Q: What chemical problem does this site on the ANTAR domain-containing protein pose?

A: It is mostly helical, with exposed aliphatic and aromatic side chains among polar and charged ones. A binder has to cover the greasy parts without stranding polar groups away from water. Every structure and effect here is computed, and none has been confirmed by experiment.

Q: Here is the target: MSMPSKTLDPHTAFAALARINLAETDLDGVLTHVAELAQRTVPGADDVSVTMVHRSTAETAVSTGDRALVLDEWQYREGLGPCLKAAAEKLTVSVPDLASDDRWPDWGAHAVSSGARSSLSVGLPIEDEIDGALNIYSTRRYAFGEDAILLAQTFAGYATVALSNAKRYGSTSDLVRDLQASMTSRAVIEQAKGIIMGRQRCSAEQAFTILTRIAQDRNRDVRDIATAVVARAEGRGGS

And the starting minibinder, our first working design: MEKKIETSKEIIEEMEKIFEEHPPEEDSFEAAAKLAKELLDRGFDKGFVLGVIVVQLAIKYDLDPIEVRKKLEKLIKEL

In silico complex, binder last:
Amino acid sequence: MSMPSKTLDPHTAFAALARINLAETDLDGVLTHVAELAQRTVPGADDVSVTMVHRSTAETAVSTGDRALVLDEWQYREGLGPCLKAAAEKLTVSVPDLASDDRWPDWGAHAVSSGARSSLSVGLPIEDEIDGALNIYSTRRYAFGEDAILLAQTFAGYATVALSNAKRYGSTSDLVRDLQASMTSRAVIEQAKGIIMGRQRCSAEQAFTILTRIAQDRNRDVRDIATAVVARAEGRGGS
Amino acid sequence: MEKKIETSKEIIEEMEKIFEEHPPEEDSFEAAAKLAKELLDRGFDKGFVLGVIVVQLAIKYDLDPIEVRKKLEKLIKEL
Repeated sequence: MSMPSKTLDPHTAFAALARINLAETDLDGVLTHVAELAQRTVPGADDVSVTMVHRSTAETAVSTGDRALVLDEWQYREGLGPCLKAAAEKLTVSVPDLASDDRWPDWGAHAVSSGARSSLSVGLPIEDEIDGALNIYSTRRYAFGEDAILLAQTFAGYATVALSNAKRYGSTSDLVRDLQASMTSRAVIEQAKGIIMGRQRCSAEQAFTILTRIAQDRNRDVRDIATAVVARAEGRGGS
Repeated sequence: MEKKIETSKEIIEEMEKIFEEHPPEEDSFEAAAKLAKELLDRGFDKGFVLGVIVVQLAIKYDLDPIEVRKKLEKLIKEL
């Protein structure tokens, strides 16, 4: 059985990460690059996300797609799962077969219904009261062998250094606030894209182009336009 | 007295001291291997310890982290 030849060469991926100035690139941008490169590089990776945990509150800082986000959010609601275990215990958690794993049977059933078959979570102990995890999901059972785990741990190292550098320029509370603001901006943009897709019968890419064009025409941030689109759809009206 | 190292912040701080105190690249690698071995002997997760230390060395010396990890693991094994 041949594998797709489109897995990115790890040396190329890490050379791309080396070009990113971790001190000058915003944290959301760095974490997004790490997640996207991990998705393209780690054998078996279909979906990648980064979880942040502060004072027992967990949120997804970045995600390459909706499946990872949904699987992460279920764990946060229930307070258990491989990502939360990896973060809390500062270790790598591998679930080679989500359908048969006894540790998290309810989450495992949910994951299988979403198409995931294996997962890998690498803990990111940042500092006191701030932990995280790099989460990788696959539609294949036993997707993450030793080489995949080593690559994931290396990508987790870059995420960890980026998160630690962001703290060096601000307080722990500032880091969490900045991540939450970034997540809120992404969420509202995705909501606005969905609304535009429904109205215009267009692709998600076309919907985003519409948002950016409106933002450019009005000399406003894309986030502000997306917020207005969502507000109008909800009946609140914009200011 | 044994320094408490529980987070990546503390590992990064130790690596910064290593870079200052052992400026030739090879000396930094040897000191980093000793730090890594100490943390592993204390029961810290290998993925966490090596992930942070490998990335710090790779960034500092503009190296490929895959090759850094191989070199570091060899040095740790020799301790």

All mutations are in the binder. What happens in the first step, with E6V, A58L and I66T?

A: They are predicted to impair binding greatly. L58 reaches target F14, but threonine at 66, in helix 4, gives up isoleucine's packing on target P10, H11 and F14. The backbone hydrogen bond from loop position 6 to target K90 also goes. Lost hydrophobic cover may contribute, and the starting design stays.

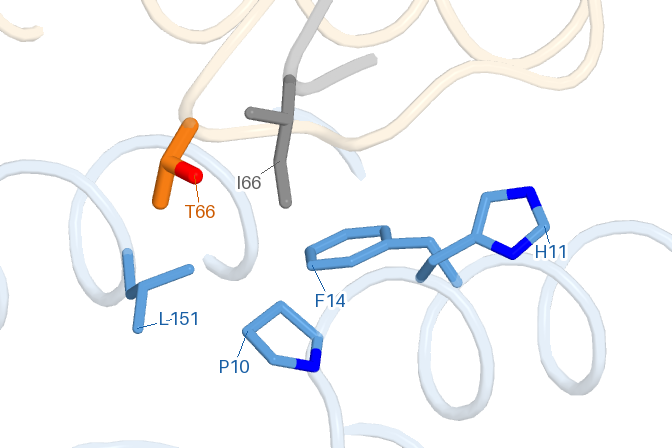
I66T beside target P10, H11, F14 and L151, with the old side chain gray, the new one orange and target residues blue. Here and below, any dashes link polar atoms that lie close in one sampled model; the text goes by what most predictions agree on, which may be fewer bonds.

Q: What about D45W, V55A and D64N?

A: A predicted gain, and this becomes the working design. In the loops, W45 spreads over target K90, L91 and T92, while N64 loses aspartate's hydrogen bond to target H11. A55, in helix 3, keeps target Y158 but releases G157 and V161. The binder shifts, bringing its V54 onto target T154 and its I59 onto target F14 and A18. Alanine may let the helix settle differently, though no mutation is isolated.

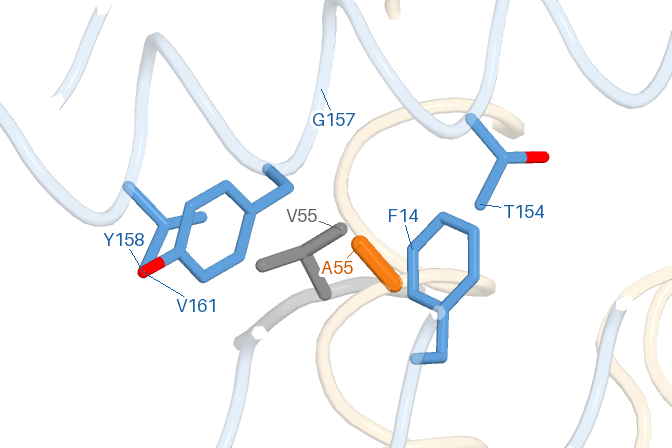
V55A with target F14, T154, G157, Y158 and V161.

Q: And K4E, I12E, G51L and N64D?

A: A large predicted loss, with no reliable placement of the binder, so they are dropped. E12 puts a charge where isoleucine covered target V161. L51 adds bulk where glycine lay close to target Q153, T154 and G157. Either could be costly.

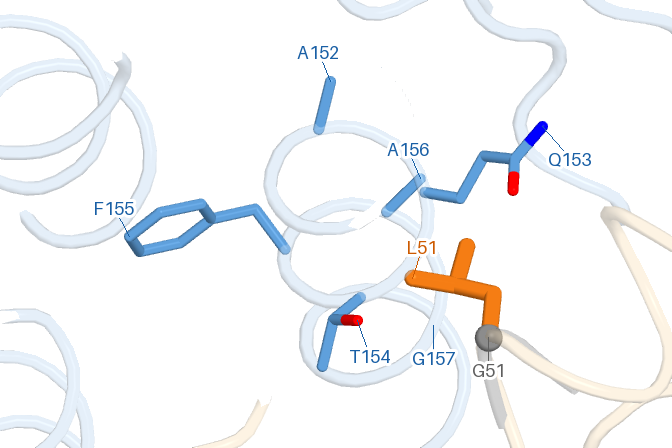
G51L, overlaid on the earlier pose, near target Q153, T154 and G157.

Q: How do I5M, F48L, Q56D and D62Y fare?

A: They are predicted to impair binding severely and are not kept. The binder moves, and positions 5 and 56 let go of target D128 and V161 respectively. L48 still rests on target P125. Y62 lies against target A15, abandoning the loop aspartate's hydrogen bonds to target H11, which may have been an anchor.

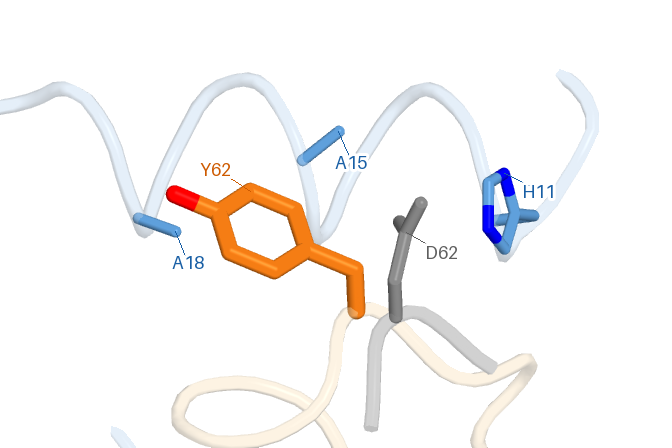
D62Y with target H11, A15 and A18.

Q: What does I12A do together with F48L?

A: The pair is predicted to improve binding and is carried forward. Both smaller side chains keep their partners: target V161 for A12 in helix 1, and target P125 for L48. Binder S8 now hydrogen-bonds to target T160, K9 meets target S164 and V52 meets target G157, although Q56 leaves target V161. Less bulk perhaps allows a closer approach. F48L alone evidently does not account for the previous loss.

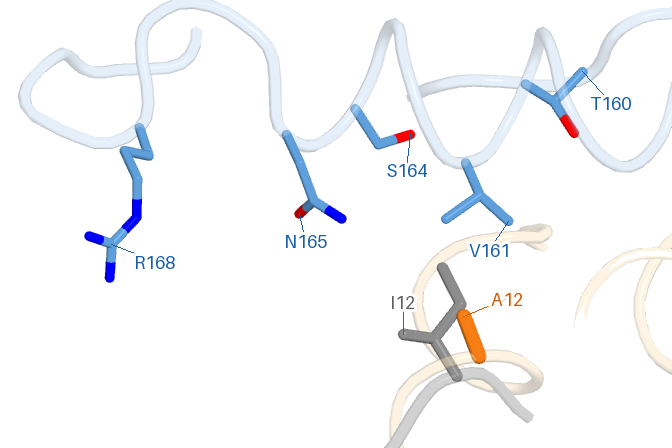
I12A with target T160, V161 and S164.

Q: What comes of A55F, I59V and R69K?

A: A steep predicted loss, with no trustworthy complex, so the working design stands. A rigid ring at 55 may crowd target Y158, and valine shortens a side chain that spanned target F14, A18 and Y158. Lysine keeps arginine's charge but may not reproduce its hydrogen bond to target Q153.

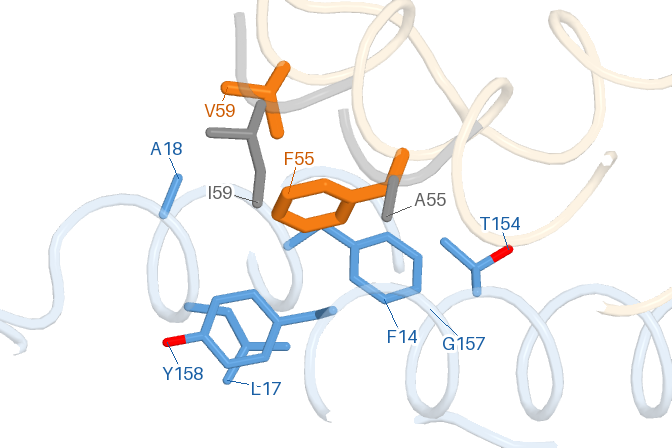
A55F and I59V with target F14, A18 and Y158.

Q: And V54M with A55L?

A: These are predicted to impair binding sharply, leaving the pose uncertain, and are discarded. Both enlarge helix 3 where it meets target T154 and Y158. They suit the surface in hydrophobicity, so shape is the likelier problem.

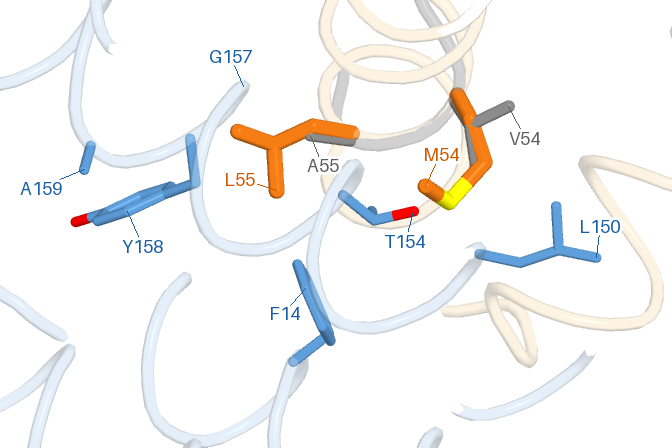
A55L and V54M, superimposed on the earlier pose, near target T154 and Y158.

Q: What follows from E25P, F44N, N64S and R69V?

A: A large predicted loss, without a dependable pose, and nothing is kept. Valine cannot make the hydrogen bond that R69 offered target Q153, and may not reach target L150. Binder positions 25 and 44 had no lasting target contact, but proline in helix 2 or the loss of an aromatic ring could disturb the binder's own fold.

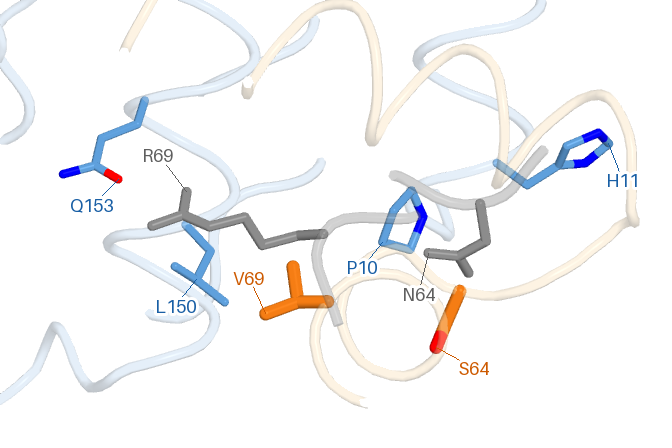
R69V and N64S, placed on the earlier pose, with target P10, H11, L150 and Q153.

Q: What about T7V, G47L and K70H?

A: They are predicted to impair binding heavily, with no convincing placement, and are set aside. Binder T7 had no stable contact, G47 only grazed target Q153, and K70 only grazed target D147. Those contacts explain little, though leucine may need room that glycine did not.

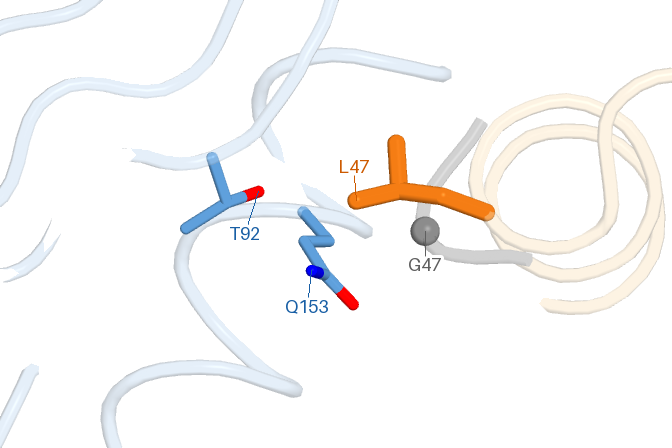
G47L with target T92 and Q153.

Q: How does the step with A55S, I59R and D62L turn out?

A: Another large predicted loss with an unresolved pose, so the working design is unchanged. Serine and arginine bring polarity to the hydrophobic patch around target F14 and Y158. Leucine does the reverse, removing the carboxylate beside target H11. Each looks chemically mismatched.

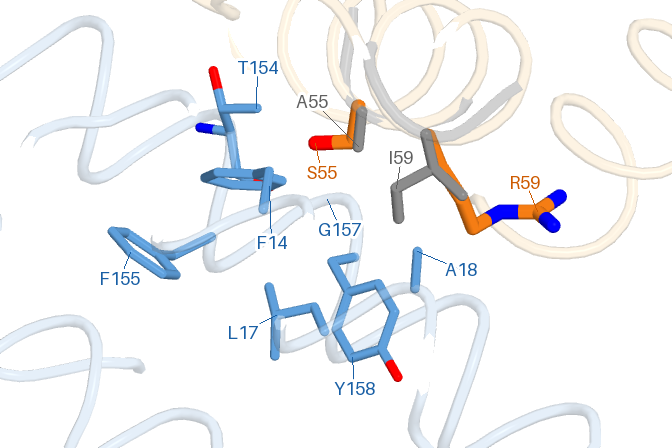
I59R and A55S, overlaid on the earlier pose, with target F14, A18 and Y158.

Q: And E6D with V54I?

A: The pair is predicted to impair binding greatly and is dropped. Position 6 has no persistent contact either way, and I54 sits on target T154 as valine did. The contacts do not explain this result.

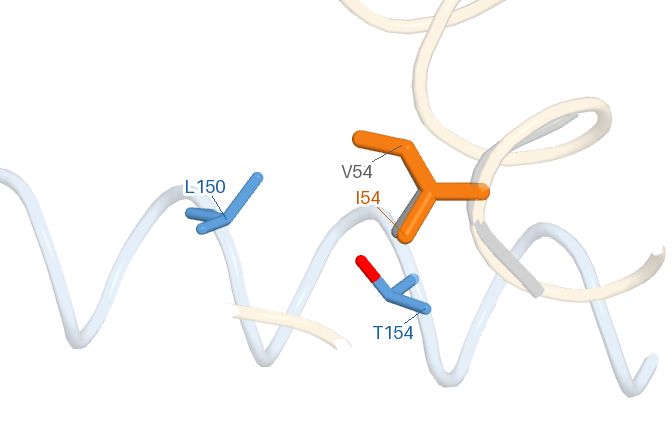
V54I with target L150 and T154.

Q: What do K9R, W45Y and A55M do?

A: Predicted binding is essentially unchanged, so the working design stays. R9 adds a hydrogen bond to the backbone of target S164, while Y45 loses target K90. M55 reaches target F14, T154, Y158 and V161, but binder V54 comes off target T154 and binder I59 off target F14. Flexible methionine apparently fits at 55, perhaps by taking over its neighbours' contacts, so size alone does not govern this position.

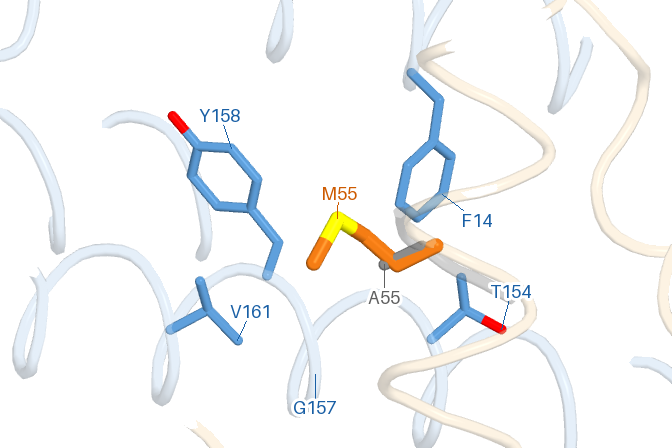
A55M with target F14, T154, Y158 and V161.

Q: What about D62S and P65L?

A: A large predicted loss, with no credible pose, and neither is retained. Serine is shorter than aspartate and uncharged, so it may hold target H11 poorly. Binder P65 lay against target P10 and F14, and its ring may also help shape the start of helix 4.

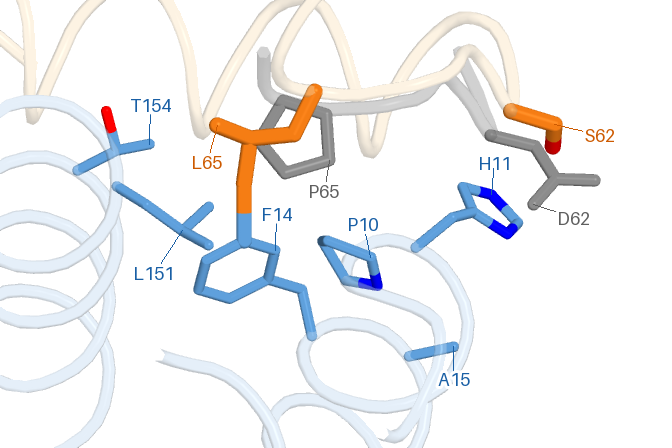
P65L and D62S with target P10, H11 and F14.

Q: And S8A, W45D, V52I and I66L?

A: Together they are predicted to improve binding, giving a new working design. A8 trades a hydrogen bond for packing on target T160, and I52 offers more hydrocarbon to the same target G157 and V161. L66 exchanges target P10 for L150 while keeping target D147 and L151. The restored D45 touches only target L91, so tryptophan's wider coverage is dispensable here. A better nonpolar fit is plausible, but the credit cannot be divided.

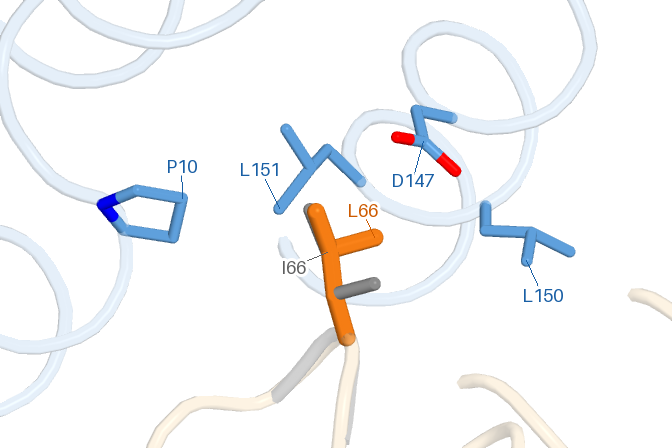
I66L with target P10, D147, L150 and L151.

Q: What happens with D62L, P65M and R69F?

A: They are predicted to impair binding drastically, leave no reliable complex and are not adopted. Leucine and phenylalanine cannot supply the side-chain hydrogen bonds to target H11 and Q153, and methionine replaces the proline against target P10 and F14. Added hydrophobicity seems a poor substitute.

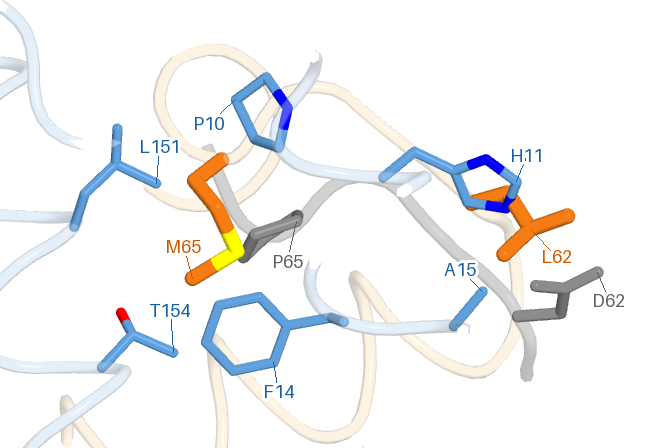
P65M and D62L, superimposed on the earlier pose, with target P10, H11 and F14.

Q: Which design is best overall?

A: The one carrying S8A, I12A, F48L, V52I, V55A, D64N and I66L. It shows a large predicted gain over the start, with a confidently modelled interface.

Its sequence: MEKKIETAKEIAEEMEKIFEEHPPEEDSFEAAAKLAKELLDRGFDKGLVLGIIVAQLAIKYDLNPLEVRKKLEKLIKEL

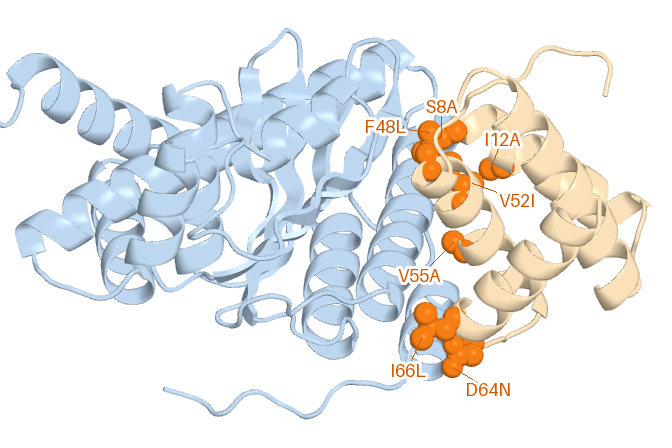
The whole final complex, with the target pale blue, the binder pale orange and side chains that differ from the start as orange spheres.

Q: So what does this target want from a binder?

A: The predictions favor a closely fitted hydrophobic core on helix 3: L48 on target P125, I52 on target G157 and V161, V54 on target T154, A55 on target Y158, and I59 across target F14, A18 and Y158. Methionine also appears tolerated at 55. Helix 1 does well with alanines at 8 and 12, facing target T160 and V161. Helix 4 contributes P65 against target P10 and F14, and an aliphatic L66 against target L150 and L151.

They also favor keeping two polar partners, binder D62 for target H11 and binder R69 for target Q153. Every variant replacing either had a large predicted loss, though always alongside other mutations.

With the same caveat, the predictions argue against charge at binder positions 12 and 59, bulk at glycines 47 and 51, larger residues at 54, phenylalanine or leucine at 55, and replacing the proline at 65.